User: The target is a DUF4443 domain-containing protein from Nitrososphaeraceae.

Target sequence: MHLVVNTLKAISSRYAPSRILSFNSAHVFKTLQLLKRDGHVSRLLLINELGLGEGSIKTLIKHLKMEKLILTTQKGTTMTERGEKIFEEMSQYICSETQVPKSSISIAEYNHAILLRNLKFAIKRGVEQRDAAIKVGAKGATTLLYNNGKFLIPGSKFNALKEEKAIEKLLKDNLKPIENDIIVIGSDDNSYITAELASKSAALQTLENHEDHKGLEFIIR

Starting minibinder sequence: MTEEEIKEEILKQFYRFPNIFFSEDHKPTPEDEAIYDRALELAARIQEKYNEADLRELARLLSKY

This is the structural model for those sequences.
């Protein structure tokens, strides 16, 4: 069982039976991204960037400290060596990201694309990615495979961006995909942060499925 | 409408098919999944080369939903 996946689940899990957490593993992942980007972050930054209330941010910080991923200094909250190591492992699989305007495949007012590397075998039809997006309140998600310079619907040779040349160029320029990379586009009509959390939830679900596949593959061999 | 315009209109409906077909209100059966895979194959063939028979079959499959 993979330490990274279990750590994220533990942070986003309920510790008290009478409480329902208002944050999930996508919020945790974005918190680590912000910590890596800025070195030290404030609660106000987290409130604004995560779209969460102050109480939820305090609980999020508490859970991150309990897992020893962060600590508090005079400069603010920062990652520990353990937090940096866990984030580095995830970053091997969950890579670049970009905003995407509405189109035939970016299906809502707000769309966020995230690049996944070495996760092709955890992708089937993209249903699990869409379901992860819906679970965080988004409209859905679109999953694409980058192959031979084209963005294909997984399991097919259908070029999803043949009629969307501007989107194709944007994804290539901003994400810089290589052969067999996966693109997940989270979409929401009401909020960009929801679209972003959708794609990140889909990414984390895909990473979890990948780790389960590796475990099963090792046992069966 | 020209042949190309008809093709483009049918393929527009297909671009949305995964979200419609696998919605929370519709849990796909194995037969639904087979229809999806067949529609995807037809869409890919039509995209490479216009084929009226393939286009008619794709439209028929989409009309079930």
């Amino acid at each position: 069982m993979h330490l990274v996946v279990n750590t994220l689940k533990a942070i986003s899990s309920r510790y008290a039976p009478s409480r329902i957490l208002s944050f999930n593993s996508a919020h945790v992942f974005k918190t680590l991204q912000l910590l890596k980007r800025d070195g030290h972050v404030s609660r106000l930054l987290l409130i604004n960037e995560l779209g969460l209330g102050e109480g939820s941010i305090k609980t999020l910080i508490k859970h991150l400290k309990m897992e020893k991923l962060i600590l508090t200094t005079q400069k603010g909250t920062t990652m520990t060596e353990r937090g940096e190591k866990i984030f580095e492992e995830m970053s091997q699989y969950i890579c670049s990201e970009t905003q995407v305007p509405k189109s035939s495949i970016s299906i809502a007012e707000y769309n966020h694309a995230i690049l996944l590397r070495n996760l092709k075998f955890a992708i089937k039809r993209g249903v699990e990615q869409r379901d992860a997006a819906i679970k965080v309140g988004a409209k859905g998600a679109t999953t694409l495979l980058y192959n031979n310079g084209k963005f294909l619907i997984p399991g097919s040779k259908f070029n999803a961006l043949k009629e969307e040349k501007a989107i194709e160029k944007l994804l290539k320029d901003n994400l810089k995909p290589i052969e067999n990379d996966i693109i997940v586009i989270g979409s929401d009509d009401n909020s960009y942060i929801t679209a972003e959390l959708a794609s990140k939830s889909a990414a984390l679900q895909t990473l979890e499925n990948h780790e389960d596949h590796k475990g099963l593959e090792f046992i069966i061999r | 409408m020209t042949e190309e315009e008809i093709k483009e209109e049918i393929l527009k409906q297909f671009y949305r098919f995964p979200n419609i077909f696998f919605s929370e209100d519709h849990k796909p059966t194995p037969e639904d999944e087979a229809i999806y895979d067949r529609a995807l194959e037809l869409a890919a063939r039509i995209q490479e080369k216009y084929n009226e028979a393939d286009l008619r079959e794709l439209a028929r499959l989409l009309s079930k939903y």

Model: Every structure and change in binding discussed here is a prediction, not a measurement.

User: Binder Q47, in helix 2, lies against target F158, N159 and K162, with hydrogen bonds to the latter two. Judge the variant with Q to Y at position 47: does binding drop?

Model: Yes, predicted binding drops sharply, so the start remains the working design. The variant cannot be placed reliably on the target. The ring may be unable to replace glutamine's hydrogen bond to the target's N159 backbone.

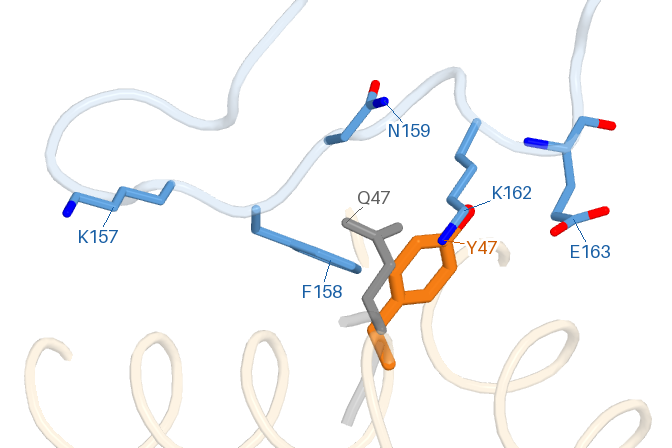
Q to Y at position 47, with the old side chain gray, the new one orange, and target residues including F158, N159 and K162 blue. Here and below, any dashes link polar atoms that lie close in one sampled model; only those that persist from model to model count as bonds in the text.

User: Binder L11, in helix 1, only grazes target F158. Where does L to Y at position 11 land relative to the working design?

Model: On par in predicted binding, and it is not kept. Tyrosine reaches target F158, K162 and E163, but the binder shifts and its Y15 leaves target F158. The gains and losses may cancel.

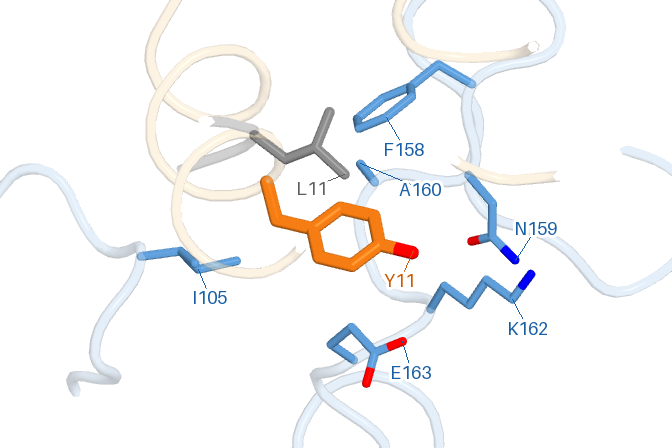
L to Y at position 11 near target F158, K162 and E163, with the old binder superimposed on the new pose.

User: Binder L40, in helix 2, rests on target I153 and S156. Does L to S at position 40 strengthen the binder's hold?

Model: No, predicted binding gets weaker, so leucine stays. No dependable bound arrangement emerges, but a small polar serine is plausibly a poor partner for the target's hydrophobic I153.

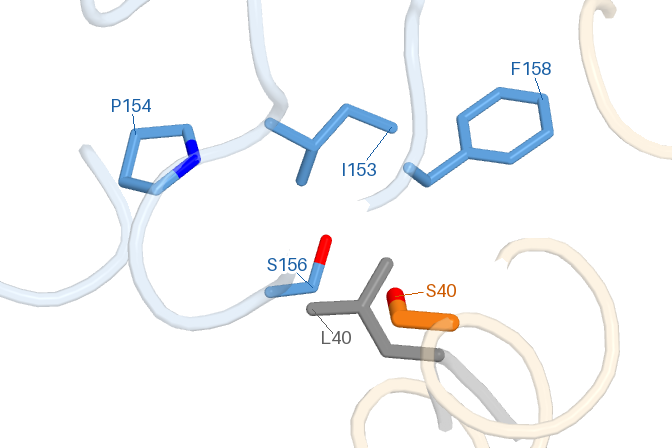
L to S at position 40, with target I153, S156 and F158.

User: Binder F22, in helix 1, contacts target R125 and V127, and its backbone hydrogen-bonds to target R130. Describe the change in predicted affinity from F to V at position 22.

Model: Predicted affinity holds about steady, and phenylalanine is retained. Valine only skims target I107, R130, K139 and G140. The contacts do not explain why losing the ring costs so little.

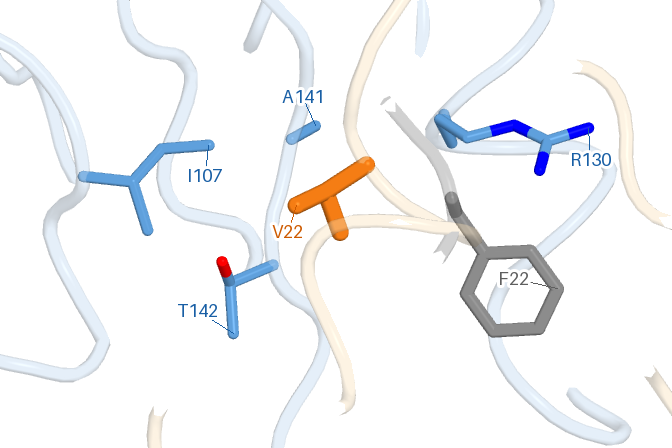
F to V at position 22 near target I107 and R130, with the old binder superimposed on the new pose.

User: Binder N19, in helix 1, brushes target I107 and R130. Compare N to K at position 19 with the working design: which binds more tightly?

Model: The variant is predicted to, and it becomes the working design. Lysine itself hardly meets target I107, but binder F21 gains a backbone hydrogen bond to target R130, and binder F22 settles against target G126 and R130. Binder Q47 loses its packing with target K162. The benefit may be indirect, through better seating of neighboring residues.

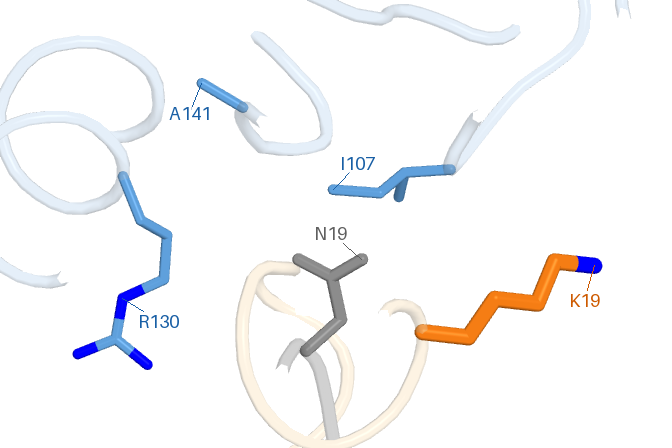
N to K at position 19, with target I107, R130 and A141.

User: Given that faint contact between binder K19 and target I107, can you tell me whether binding gets worse or better with K to T at position 19?

Model: Worse, by the prediction, so lysine stays. Threonine grazes target S104 and I107, while binder Y15 loses a hydrogen bond to the target's A160 backbone. Threonine branches close to the backbone, which may unsettle this stretch of helix.

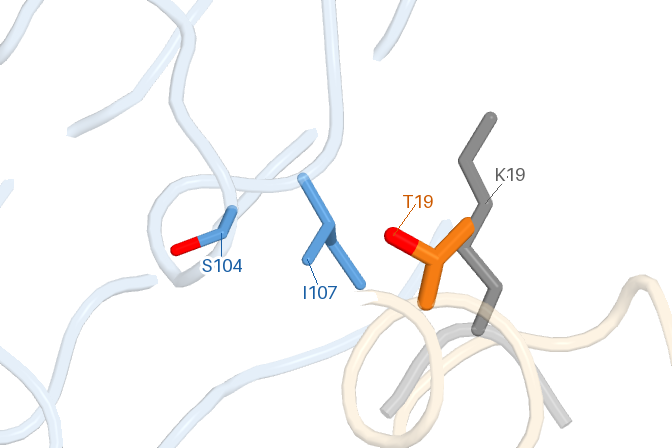
K to T at position 19, with target S104 and I107.

User: Binder A44, in helix 2, sits against target K157 and F158. Judge A to W at position 44: does binding drop?

Model: Yes, it is predicted to drop, and alanine is retained. Tryptophan meets the same residues, and binder Q47 regains packing with target K162. Those contacts leave the loss unexplained, though the large ring may fit awkwardly where a methyl group suffices.

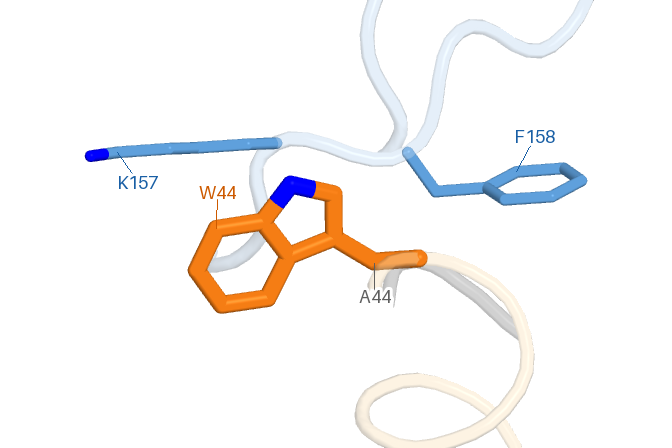
A to W at position 44, with target K157 and F158.

User: Binder Q47 touches target F158 and N159 and still hydrogen-bonds to target N159 and K162. Where does Q to V at position 47 land relative to the working design?

Model: Far below it in predicted binding, so glutamine stays. The model finds no reliable placement. Valine is short and has no polar group, which again suggests that the bond to the target's N159 backbone matters.

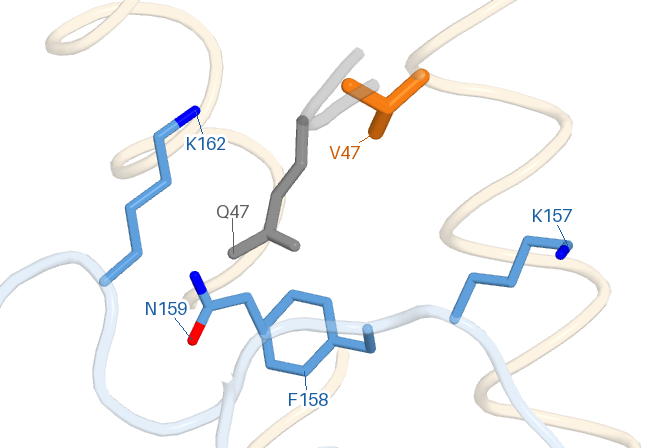
Q to V at position 47 near target F158, N159 and K162, with the variant superimposed on the earlier design's pose.

User: Binder L40 now contacts target I153, S156 and F158. Does L to V at position 40 strengthen the binder's hold?

Model: Yes, it strengthens predicted binding, and V40 joins K19 in the working design. Valine keeps only target I153, but binder F14 also reaches that residue, and binder P18 meets target I105. A backbone hydrogen bond to target R130 passes from binder F21 to S23. A smaller side chain that is still hydrophobic may let helix 1 settle closer.

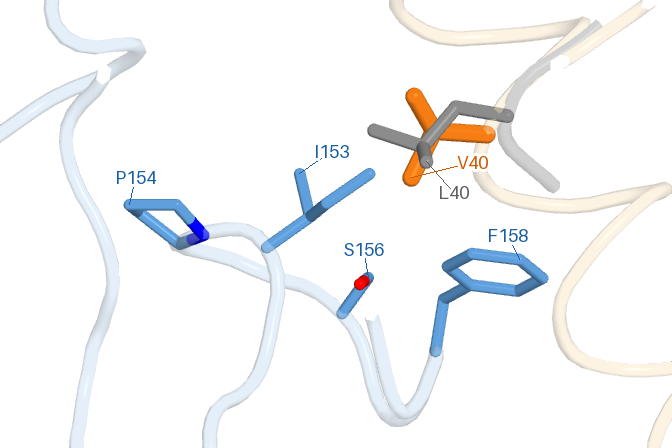
L to V at position 40, with target I153, S156 and F158.

User: Binder F14, in helix 1, spans target I153 and F158. Describe the change in predicted affinity from F to V at position 14.

Model: Predicted affinity falls, and the mutation is dropped. Valine keeps target F158 but not I153. Binder Y15 loses its hydrogen bond to target A160, and binder P18 leaves target I105. The ring's reach probably helps seat the helix across this hydrophobic patch.

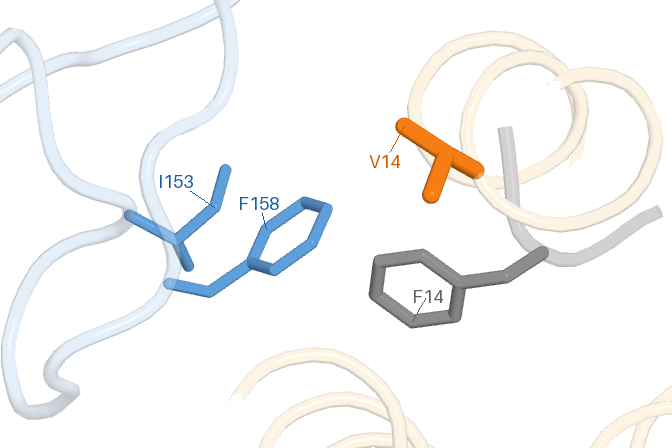
F to V at position 14, with target I153 and F158.

User: Binder H26, in the loop, hydrogen-bonds through its backbone to target R130. Compare H to D at position 26 with the working design: which binds more tightly?

Model: The working design does, by a wide predicted margin, and it stands. Aspartate makes no lasting target contact. Binder Y15 and P18 lose target I105, and binder F22 loses target R125, although binder K19 gains target I107. Since the original bond uses the backbone, the mutation may act by reshaping the loop.

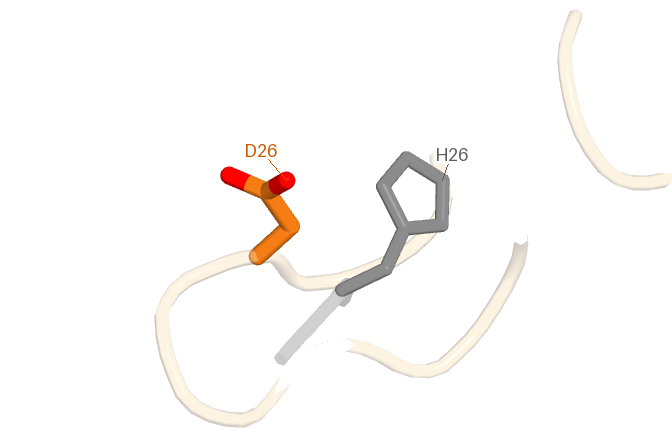
H to D at position 26, with the old binder superimposed on the new pose and no target residue near enough to draw.

User: Binder K19 now lightly touches target S106 and I107. Does binding get worse or better with K to L at position 19?

Model: Much worse, the prediction says, so lysine stays. Leucine sits more firmly on both residues, but binder Y15 loses target S104 and its hydrogen bond to target A160, while binder P18 loses target I105. Local hydrophobic packing may come at the expense of the helix's overall fit.

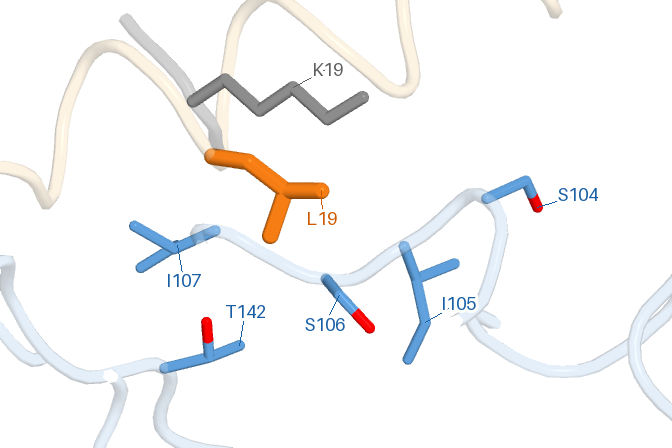
K to L at position 19, with target S104, I105, S106 and I107.

User: Binder F14 still bridges target I153 and F158. Judge F to E at position 14: does binding drop?

Model: Yes, predicted binding drops steeply, and phenylalanine is retained. Glutamate contacts only target F158. Despite some new contacts elsewhere, binder Y15 loses its bond to target A160, and binder F22 leaves target R125 and G126. Placing a charge on a hydrophobic patch probably adds to the cost of removing the ring.

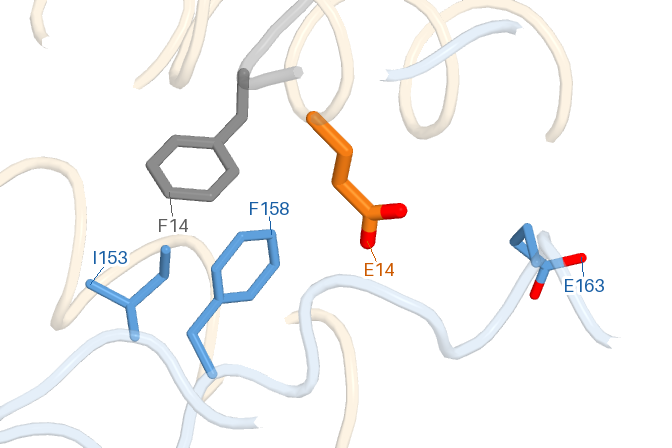
F to E at position 14, with target I153, F158 and E163.

User: Binder P18, in helix 1, rests on target I105. Where does P to M at position 18 land relative to the working design?

Model: Above it in predicted binding, so M18 is carried forward with K19 and V40. Methionine lies against target I153, and binder K19 now contacts target S104 and hydrogen-bonds to the target's S103 backbone. Binder F22 and S23 give up packing with target R130 and K139, respectively. Removing proline may steady the helix, while the longer side chain extends the hydrophobic cluster.

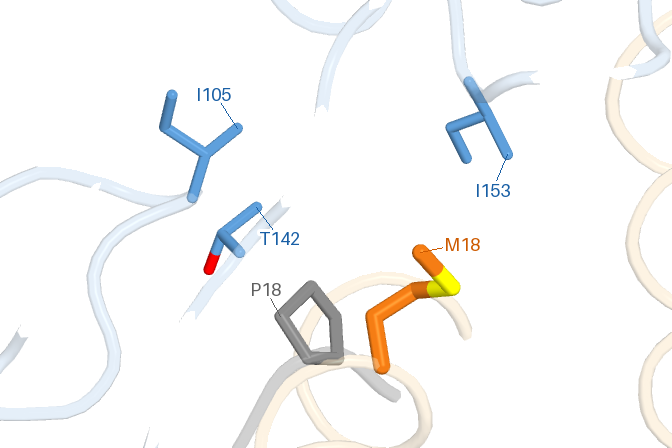
P to M at position 18, with target I105, T142 and I153.

User: With binder M18 against target I153, does M to L at position 18 strengthen the hold?

Model: No, predicted binding stays roughly where it was, and methionine remains. Leucine only brushes target I153, suggesting that a helix-friendly hydrophobic residue matters more here than close packing.

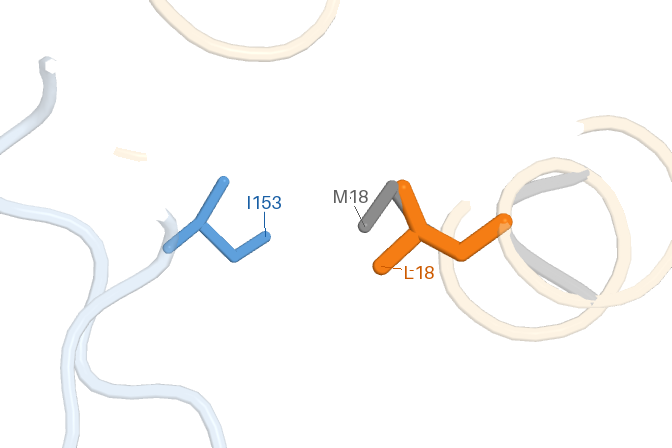
M to L at position 18, with target I153.

User: Binder Q47 now contacts target F158, N159 and K162 and hydrogen-bonds to the N159 backbone. Describe the change in predicted affinity from Q to F at position 47.

Model: Predicted affinity falls a long way, so glutamine stays. Phenylalanine still meets target F158 and K162, and binder K19 gains target S106, but both the packing and the hydrogen bond with target N159 vanish. An aromatic contact apparently cannot replace that polar link.

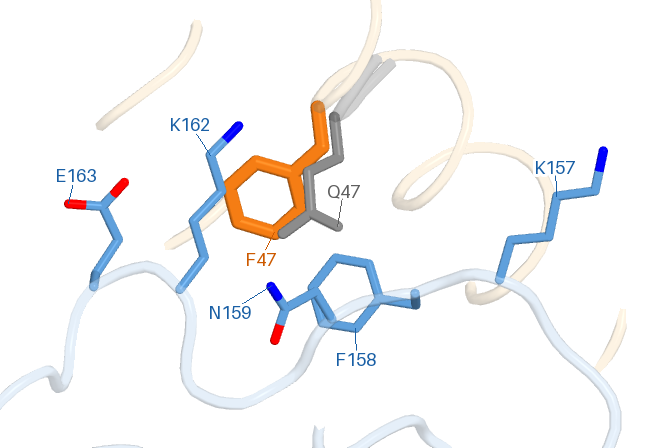
Q to F at position 47, with target F158, N159 and K162.

User: Binder E24, in the loop, touches target I134 and K139 and shares a backbone-to-backbone hydrogen bond with the latter. Compare E to D at position 24 with the working design: which binds more tightly?

Model: Neither; they look equivalent in the prediction, and glutamate is retained. Aspartate preserves those contacts and adds a salt bridge to target K139. Such a pair may gain little if water already surrounds both charges well.

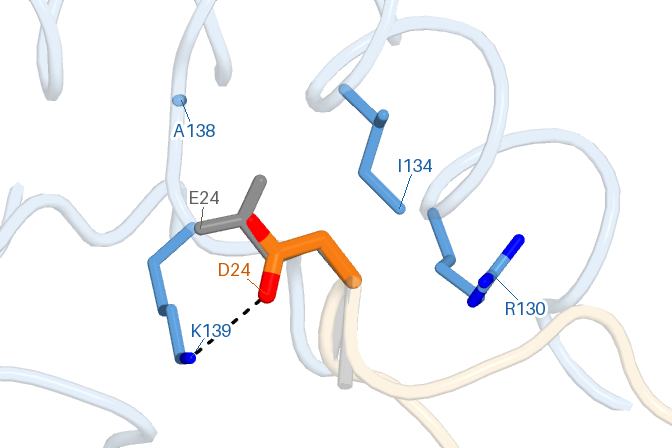
E to D at position 24, with target I134 and K139.

User: Binder E33, in helix 2, lies against target R125 and forms a salt bridge with it. Can you tell me whether binding gets worse or better with E to L at position 33?

Model: Most likely neither, going by the prediction, so glutamate stays. Leucine keeps the packing without the salt bridge. Binder F22 gains target R130, while binder F21 loses target V127. Binder D37 also pairs with target R125, which may make the charge at position 33 dispensable.

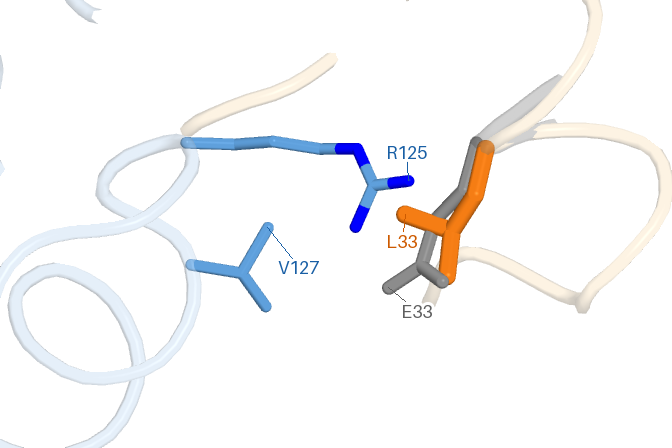
E to L at position 33, with target R125 and V127.

User: Which design comes out best overall?

Model: The one combining N to K at position 19, L to V at position 40 and P to M at position 18. It is predicted to bind far better than the start, and its interface is modelled with confidence.

Its sequence is: MTEEEIKEEILKQFYRFMKIFFSEDHKPTPEDEAIYDRAVELAARIQEKYNEADLRELARLLSKY

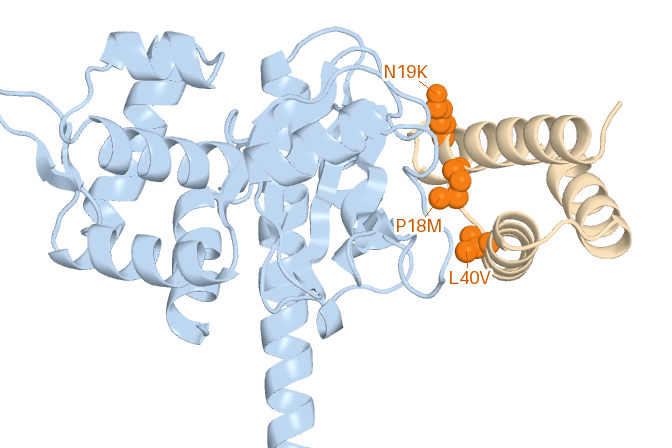
The whole final complex, with the target pale blue, the binder pale orange and the side chains that differ from the start as orange spheres.

User: What does this target want from a binder?

Model: The predictions favor hydrophobic cover for target I153 and F158, with side chains sized to fit. On the binder, that means phenylalanine at 14, methionine or leucine at 18, valine at 40 and a small alanine at 44.

They also favor hydrogen bonds to the target's loop backbones: binder Q47 to target N159, binder Y15 to target A160 and binder K19 to target S103. Every replacement tried for binder Q47 does far worse, and lysine beats asparagine, threonine and leucine at 19. The case for binder Y15 is indirect, since its bond disappears in several poorer variants.

In the binder's loop, histidine is favored over aspartate at 26, near target R130, while either acidic residue serves at 24. Valine at 22 and leucine at 33 are each tolerated.

The predictions argue against valine or a negative charge at binder position 14, proline at 18, serine at 40, a bulky tryptophan at 44, and aromatic or short nonpolar residues at 47. They favor side chains that keep the whole interface seated over those that merely add contacts of their own.